The target was a DUF3853 family protein from Elizabethkingia, with this sequence: MSSIIVLTVEQLEELTENIVAKTLERISPKNDITEKHFKGMKGLAKALGCSVTKAQEIKNTGYLDDVLFVIGNRISGEVSNVKNEYQKNELIISKTIIKQKTVKAATKTA

The starting binder was a nanobody, numbered here sequentially along its chain: EVQLVESGGGLVQPGGSLRLSCAASGFLFERMRMYWVRQAPGKGLEWVSEIKAHNGETKYPQSVRGRFTISRDNAKNTLYLQMNSLRPEDTAVYYCAKRDPMSTGPYYDPRSLVRGQGTLVTVSS

Structure prediction before any mutation:
Amino acid sequence: MSSIIVLTVEQLEELTENIVAKTLERISPKNDITEKHFKGMKGLAKALGCSVTKAQEIKNTGYLDDVLFVIGNRISGEVSNVKNEYQKNELIISKTIIKQKTVKAATKTA
Amino acid sequence: EVQLVESGGGLVQPGGSLRLSCAASGFLFERMRMYWVRQAPGKGLEWVSEIKAHNGETKYPQSVRGRFTISRDNAKNTLYLQMNSLRPEDTAVYYCAKRDPMSTGPYYDPRSLVRGQGTLVTVSS
């Protein structure tokens, strides 16, 4: 069964205002990440959709270095650039992290 | 599994030139930022140059700017350092280097990098 939703002009205006209000709330700069940019390790983790620990492991591989800016002890970058670079190198990044963990486990056992 | 093998060092007179090479394996060279670092006798490690993977952008400290040129050949997995107008103070063991995934230190600190065994450059009359 399909249905058609009919809105009055007033209902459409209200819906439009709600969408605009929610959009403005989302673009408000209140955290470590904006629509375009991130700052710090928490910002990188949010941009990559992972834990801070995982983001640190990913950063340490070196495969994101070309899209990161470092000022003092803090990193920053563009969200789209770091997501694209991560996706492009995801397999080698994963292999590198696995090798690192395997070496650490072997050293600890010995 | 990561191997970095430097070559091309030797004895050269002041004002002379040398080209160093570094054969790389065990990682995806074409997508890794690469570095040259050096260690003069009795001194610590010093950053000498870097080259980005993506666009080939290069950086140098003031001590070598205009005299040294880093380059890479991704097809051959080889990093190069062309050294011109060499001075006695350039005497050092030269290492090619990359990010160490097991290090938490800043990547611009030479002690936080994986490097090869090095190649000796001696600049003397």

Every structure, and every verdict on whether a mutation strengthened, weakened or preserved binding, was computed rather than measured.

The first design carried R33Y in the nanobody's CDR1, and it was predicted to diminish binding sharply relative to the start, our initial baseline. The arginine had formed a salt bridge with target D66, while resting against target D65 and hydrogen bonding to its backbone. With tyrosine, no reliable pose emerged. A neutral ring was probably a poor substitute for a flexible, positive side chain beside these aspartates.

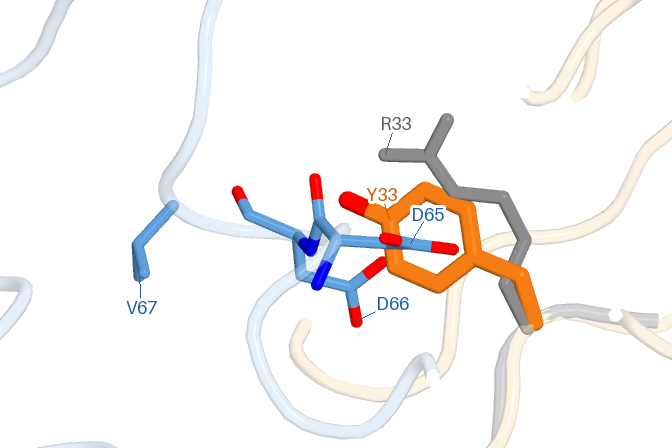
R33Y overlaid on the baseline pose near target D65, D66 and V67, with the old side chain gray, the new one orange and target residues blue. Dashes in these pictures mark polar contacts in a single prediction; the text follows the consensus of the predictions, so the two can differ.

With D100L in CDR3, the design underperformed the baseline in silico. The aspartate had only grazed target N60, yet the leucine variant could not be placed with confidence. So little contact did not explain the loss, although the aspartate may have helped shape its own loop.

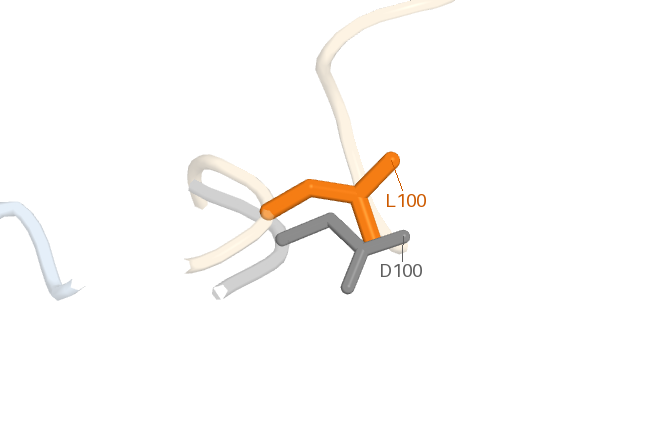
D100L on the baseline pose, with no target residue close enough to draw.

Next came R31L in CDR1, and the modelled interface deteriorated severely. The arginine had lain against target Y63 and N89, hydrogen bonding to N89 and to the backbone of target K88. Leucine offers a greasy surface, but its side chain cannot donate hydrogen bonds, which may be why the complex became uncertain.

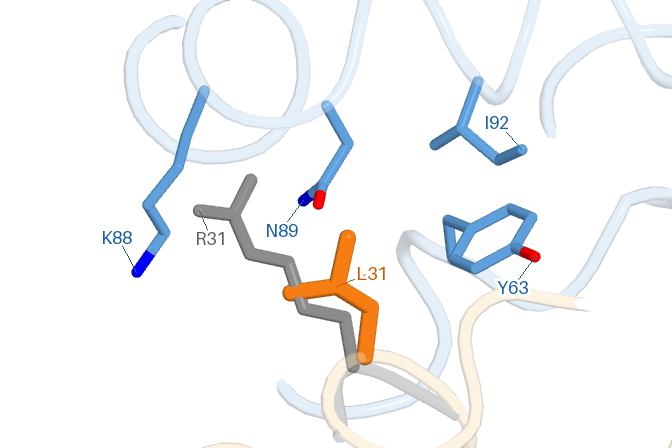
R31L on the baseline pose, beside target Y63, K88, N89 and I92.

F27D, also in CDR1, was predicted to diminish binding greatly. The phenylalanine had made only glancing contact with target Y63, and the aspartate variant had no dependable pose. An aromatic residue here often supports CDR1 from within, so the charge may have disturbed the loop that presented other residues to the target.

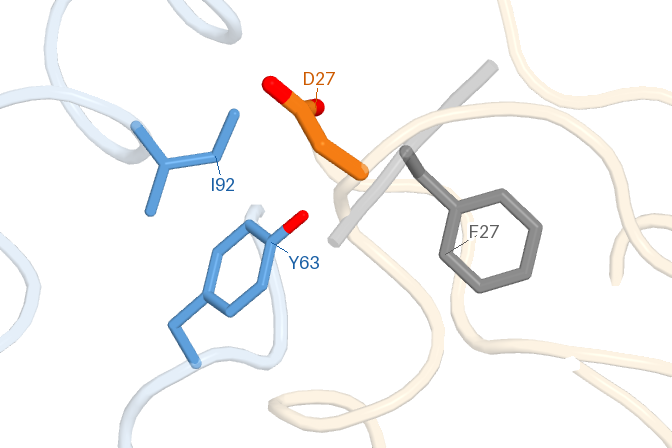
F27D superimposed on the baseline pose, with target Y63 and I92.

The CDR3 pair R99Y+P101N underperformed in silico by a wide margin. Binder R99 had packed against target N60 and G62 and formed a salt bridge with D65, though it sat near the like charge of target K59. Binder P101 had rested on target T96, its backbone hydrogen bonded to target Q100. No convincing arrangement replaced these contacts, and the damage could not be assigned to either mutation alone.

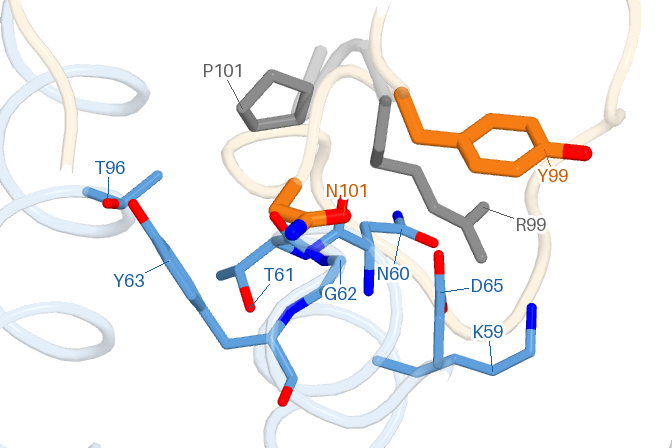
R99Y+P101N on the baseline pose, with target residues including K59, N60, G62, D65 and T96.

When S103L was introduced into CDR3, the modelled interface deteriorated. The serine had scarcely reached target N60, and the leucine variant's placement was uncertain. The contacts offered little explanation, though a small polar residue may have suited this stretch of loop better than a bulky hydrophobic one.

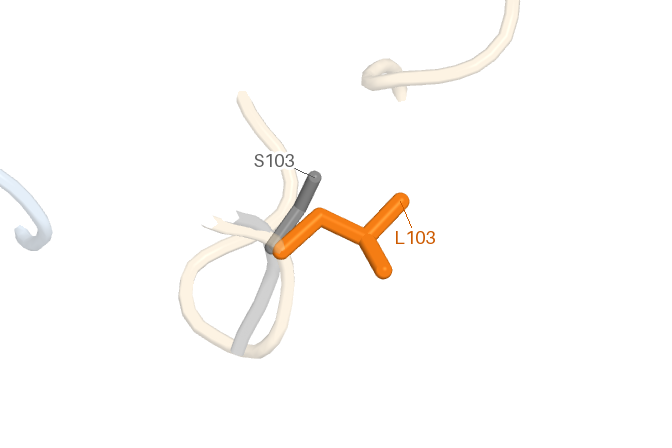
S103L in close-up, with no target residue near enough to be shown.

H54I, in CDR2, was predicted to boost binding. Like the histidine, the isoleucine packed against target D66 and hydrogen bonded to it through the backbone, but it also reached target E85. Even a charged residue such as glutamate has a hydrocarbon stem, and the branched side chain plausibly benefited from lying against it. The H54I design became the baseline.

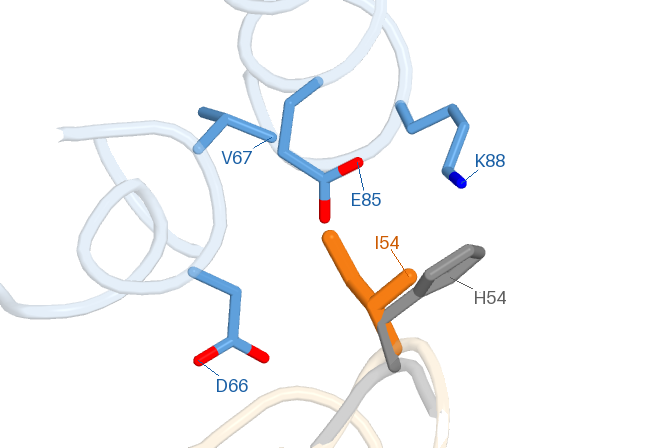
H54I among target D66, V67, E85 and K88.

On that background, R33N+A53R made the modelled interface deteriorate drastically. Binder R33 had engaged target D65 and D66, while the backbone of binder A53 had hydrogen bonded to D66. The variant gave no trustworthy pose. An arginine at 53 apparently could not make up for the one removed from 33, and it may have added crowding of its own, but those effects were not separated.

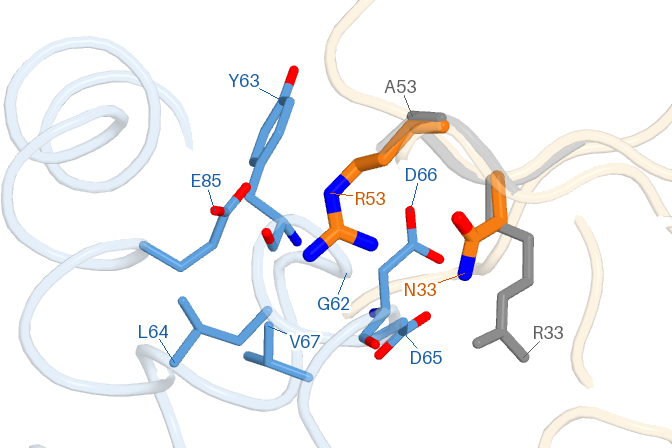
R33N+A53R on the baseline pose, with target G62 through V67 and E85.

The design with T104D in CDR3 outperformed the baseline in silico. Threonine had made no lasting contact with the target, whereas aspartate formed a hydrogen bond with target N60. A carboxylate is a good acceptor for an asparagine amide, and that gain seemed to outweigh the loss of the bond between binder R31 and the backbone of target K88. T104D was carried forward with H54I.

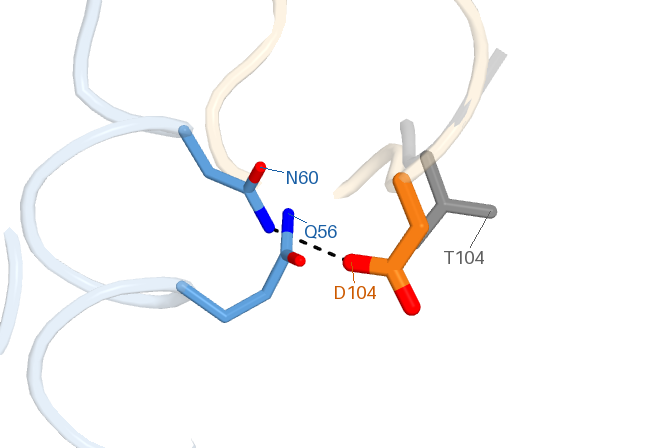
T104D beside target Q56 and N60.

Reversing a CDR1 charge with R31D was predicted to diminish binding steeply. In this baseline, the arginine still leaned on target Y63 and N89 and hydrogen bonded to N89. Aspartate, which left the pose unresolved, probably lacked both the reach and the donor groups to do the same.

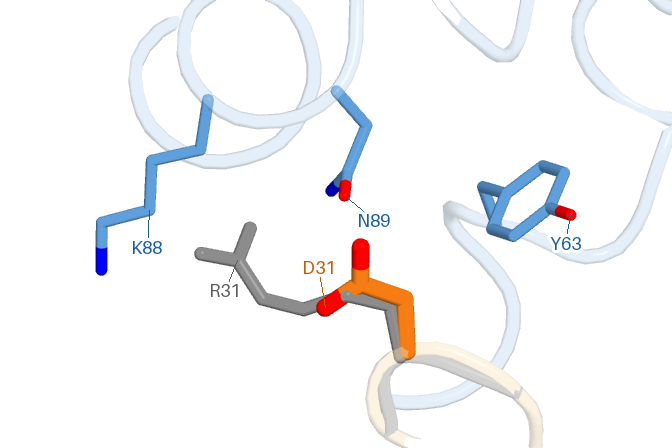
R31D overlaid on the baseline pose, near target Y63, K88 and N89.

I54L left predicted binding essentially unchanged. Leucine kept the backbone hydrogen bond to target D66 and the packing against D66 and E85, suggesting that this CDR2 site cared little about where the aliphatic side chain branched. The baseline retained isoleucine.

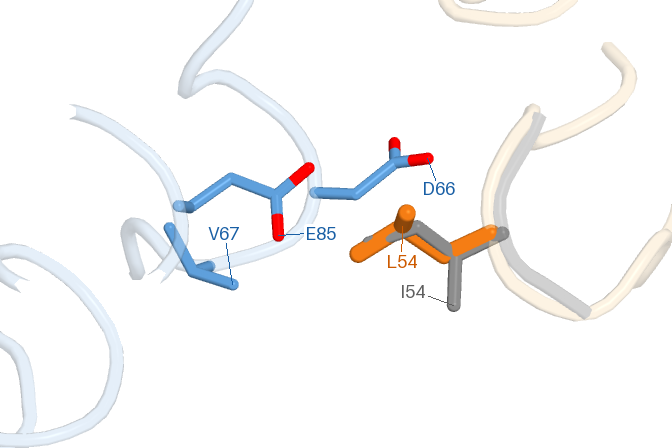
I54L with target D66, V67 and E85, the earlier binder laid onto the new pose.

L28R+D104L, spanning CDR1 and CDR3, underperformed heavily in silico. Binder L28 had nestled against target Y63 and I92, with a backbone hydrogen bond to Y63, and binder D104 had bonded to target N60. The variant could not be positioned reliably. Putting a charge on a hydrophobic patch and removing a hydrogen bond acceptor were both plausible causes, and this design could not distinguish them.

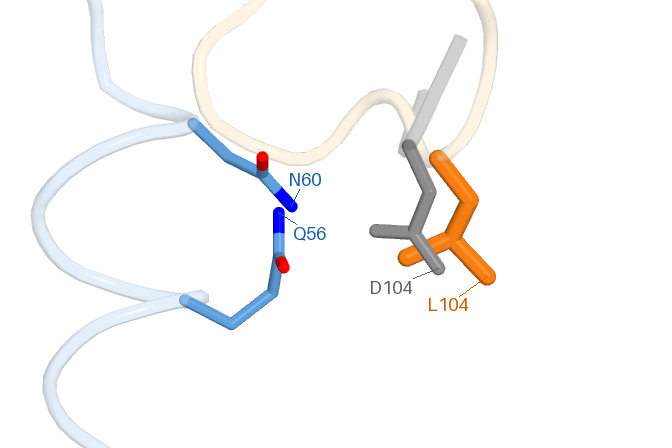
The D104L mutation of L28R+D104L on the baseline pose, with target Q56 and N60.

With R31K, the modelled interface deteriorated. Lysine preserved the positive charge and the packing against target Y63 and N89, but the hydrogen bond to N89 disappeared. The loss was smaller than those seen with leucine or aspartate. Together, these variants suggested that a long, positive side chain did part of the job, while arginine's broad guanidinium group supplied the hydrogen bonding geometry.

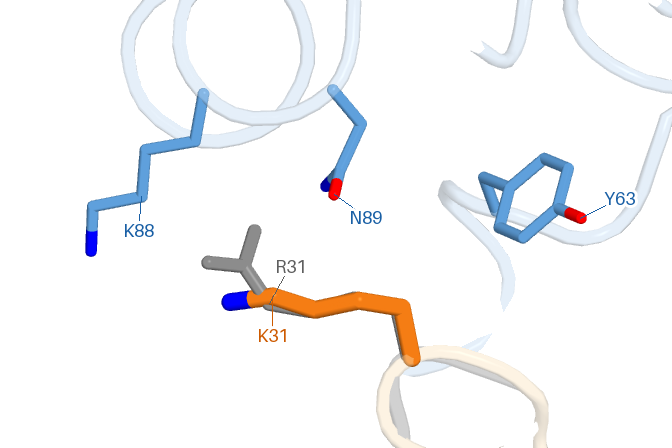
R31K next to target Y63, K88 and N89.

The CDR3 combination R99K+Y107G was predicted to boost binding. Lysine at binder position 99 still packed against target N60 and G62, giving up the salt bridge with target D65 but also the close approach to positive target K59. Glycine at 107 lost the tyrosine's contact with target V70.

Elsewhere, binder R31 regained its hydrogen bond to the target K88 backbone, the backbone of binder S103 bonded to target N60, and binder D104 settled against target Q56. The loop may have seated itself more comfortably, although this comparison alone could credit neither mutation. Both joined H54I and T104D in the baseline.

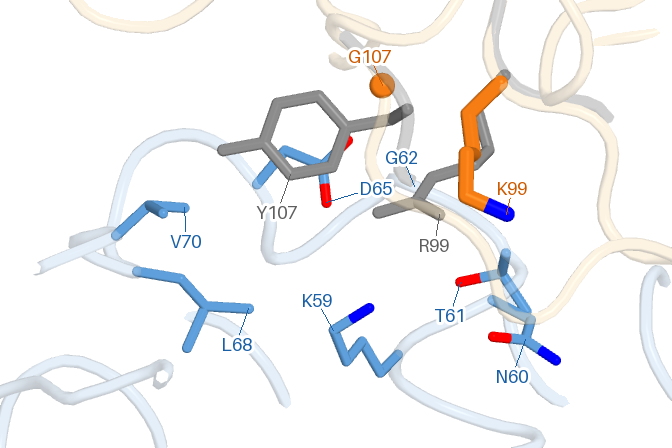
R99K+Y107G with target residues including K59, N60, G62, D65 and V70.

P101D, in the same loop, underperformed that baseline dramatically in silico. Proline had sat against target T96, and no credible pose was found with aspartate. Because proline provides a nonpolar ring and also restrains the backbone, the mutation may have cost both packing and loop shape.

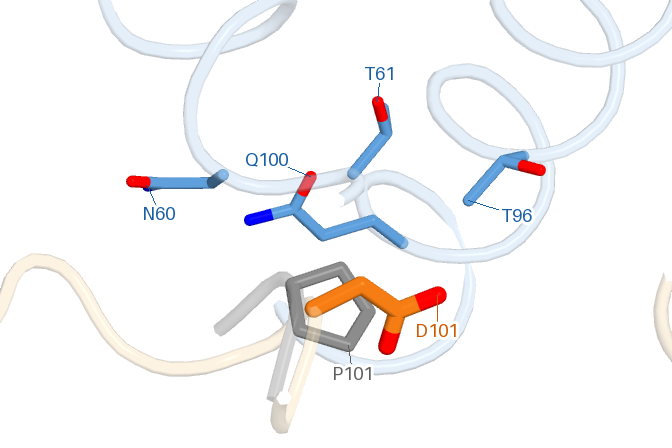
P101D near target N60, T61, T96 and Q100.

D104L on its own caused the modelled interface to deteriorate greatly. Leucine still touched target Q56 but could not keep the aspartate's hydrogen bond to target N60. The pose shifted, and the bonds from binder R31 to the target K88 backbone and from the binder S103 backbone to N60 were lost too. Since threonine had also fared worse than aspartate, this position seemed to need an acceptor that could reach N60.

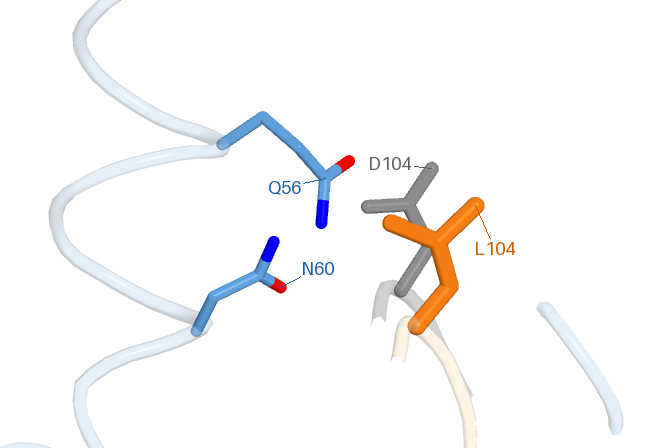
D104L alongside target Q56 and N60.

R31D was then tried on the current baseline, and it was again predicted to diminish binding severely. The arginine had been packing against target Y63 and hydrogen bonding to target N89 and the K88 backbone, while aspartate yielded no well-defined complex. The altered CDR3 had apparently not relieved the binder's dependence on this CDR1 residue.

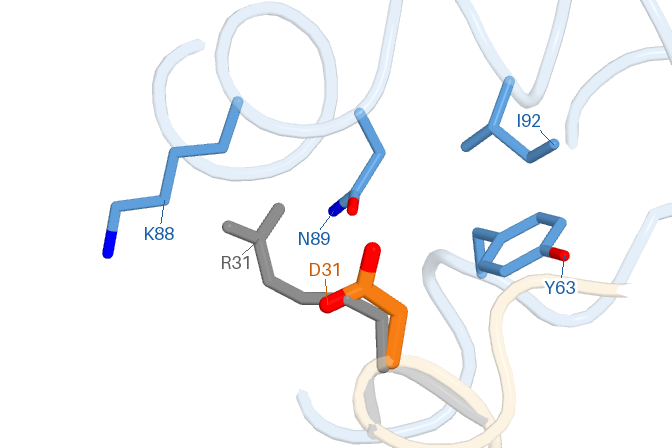
R31D placed on the baseline pose, with target Y63, K88, N89 and I92.

The design carrying Y35R, at the end of CDR1, greatly underperformed in silico. The tyrosine had only brushed target D65, and although arginine might in principle pair with that acid, its variant had no reliable placement. Direct contacts did not account for so large a loss. Perhaps the ring helped organize the nanobody's own surface beneath the loops.

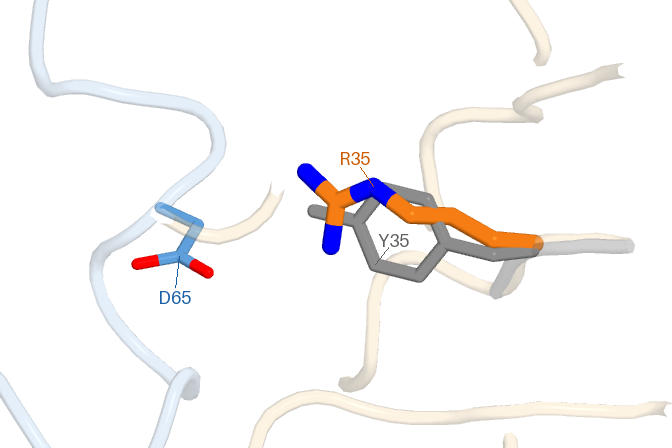
Y35R on the baseline pose, near target D65.

K99R restored the starting residue at that CDR3 position, and the modelled interface deteriorated. Arginine kept the packing against target N60 and G62, lay against target D65 and recovered the salt bridge to it, while binder M102 gained contact with target V103. However, the arginine again approached target K59, and the backbone of binder S103 lost its bond to N60. This isolated an advantage for lysine, at least with glycine at 107, and suggested that repulsion and poorer loop seating could outweigh a salt bridge. Lysine stayed.

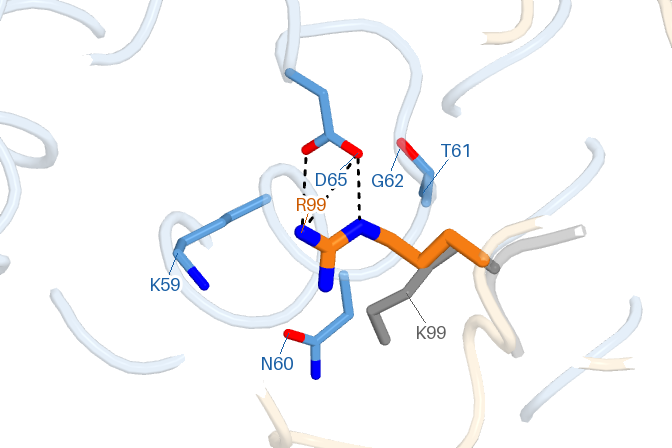
K99R among target K59, N60, T61, G62 and D65.

The best design overall was therefore H54I+R99K+T104D+Y107G, which far outperformed the start in silico and had a confidently predicted interface. Its sequence was: EVQLVESGGGLVQPGGSLRLSCAASGFLFERMRMYWVRQAPGKGLEWVSEIKAINGETKYPQSVRGRFTISRDNAKNTLYLQMNSLRPEDTAVYYCAKKDPMSDGPGYDPRSLVRGQGTLVTVSS

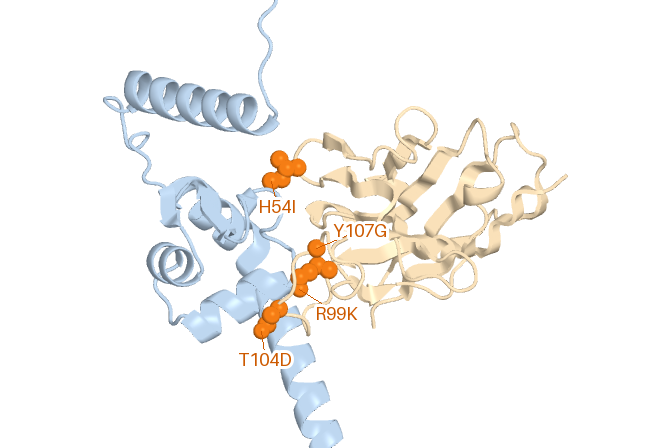
The whole final complex, with the target pale blue, the binder pale orange and side chains that differ from the start as orange spheres.

So what did this target want from a binder? In CDR1, the predictions favored hydrophobic L28 against target Y63 and I92, an arginine at 31 to hydrogen bond with target N89 and the K88 backbone, and another arginine at 33 to meet the target's acidic D65 and D66. Binder M32 covered target G62 and Y63, although it was never varied. In CDR2, binder residues 52 to 54 gathered around target D66, and the preference at 54 was for an aliphatic side chain, isoleucine or leucine, that also reached target E85.

In CDR3, the predictions favored a loop fitted around target N60, with lysine at 99, a small serine at 103 and aspartate at 104, plus proline at 101 against target T96. Binder M102 and Y108 added packing against target Q100 and V70, respectively. Glycine at 107 belonged to the best design, but was never tested alone.

The predictions argued against replacing the CDR1 arginines, putting leucine at the polar binder positions 100, 103 or 104, and introducing charges in place of binder F27, Y35 or P101. On the whole, they favored matching this target's polar groups with well-placed partners while preserving the residues likely to hold the loops in shape, even those that hardly met the target at all.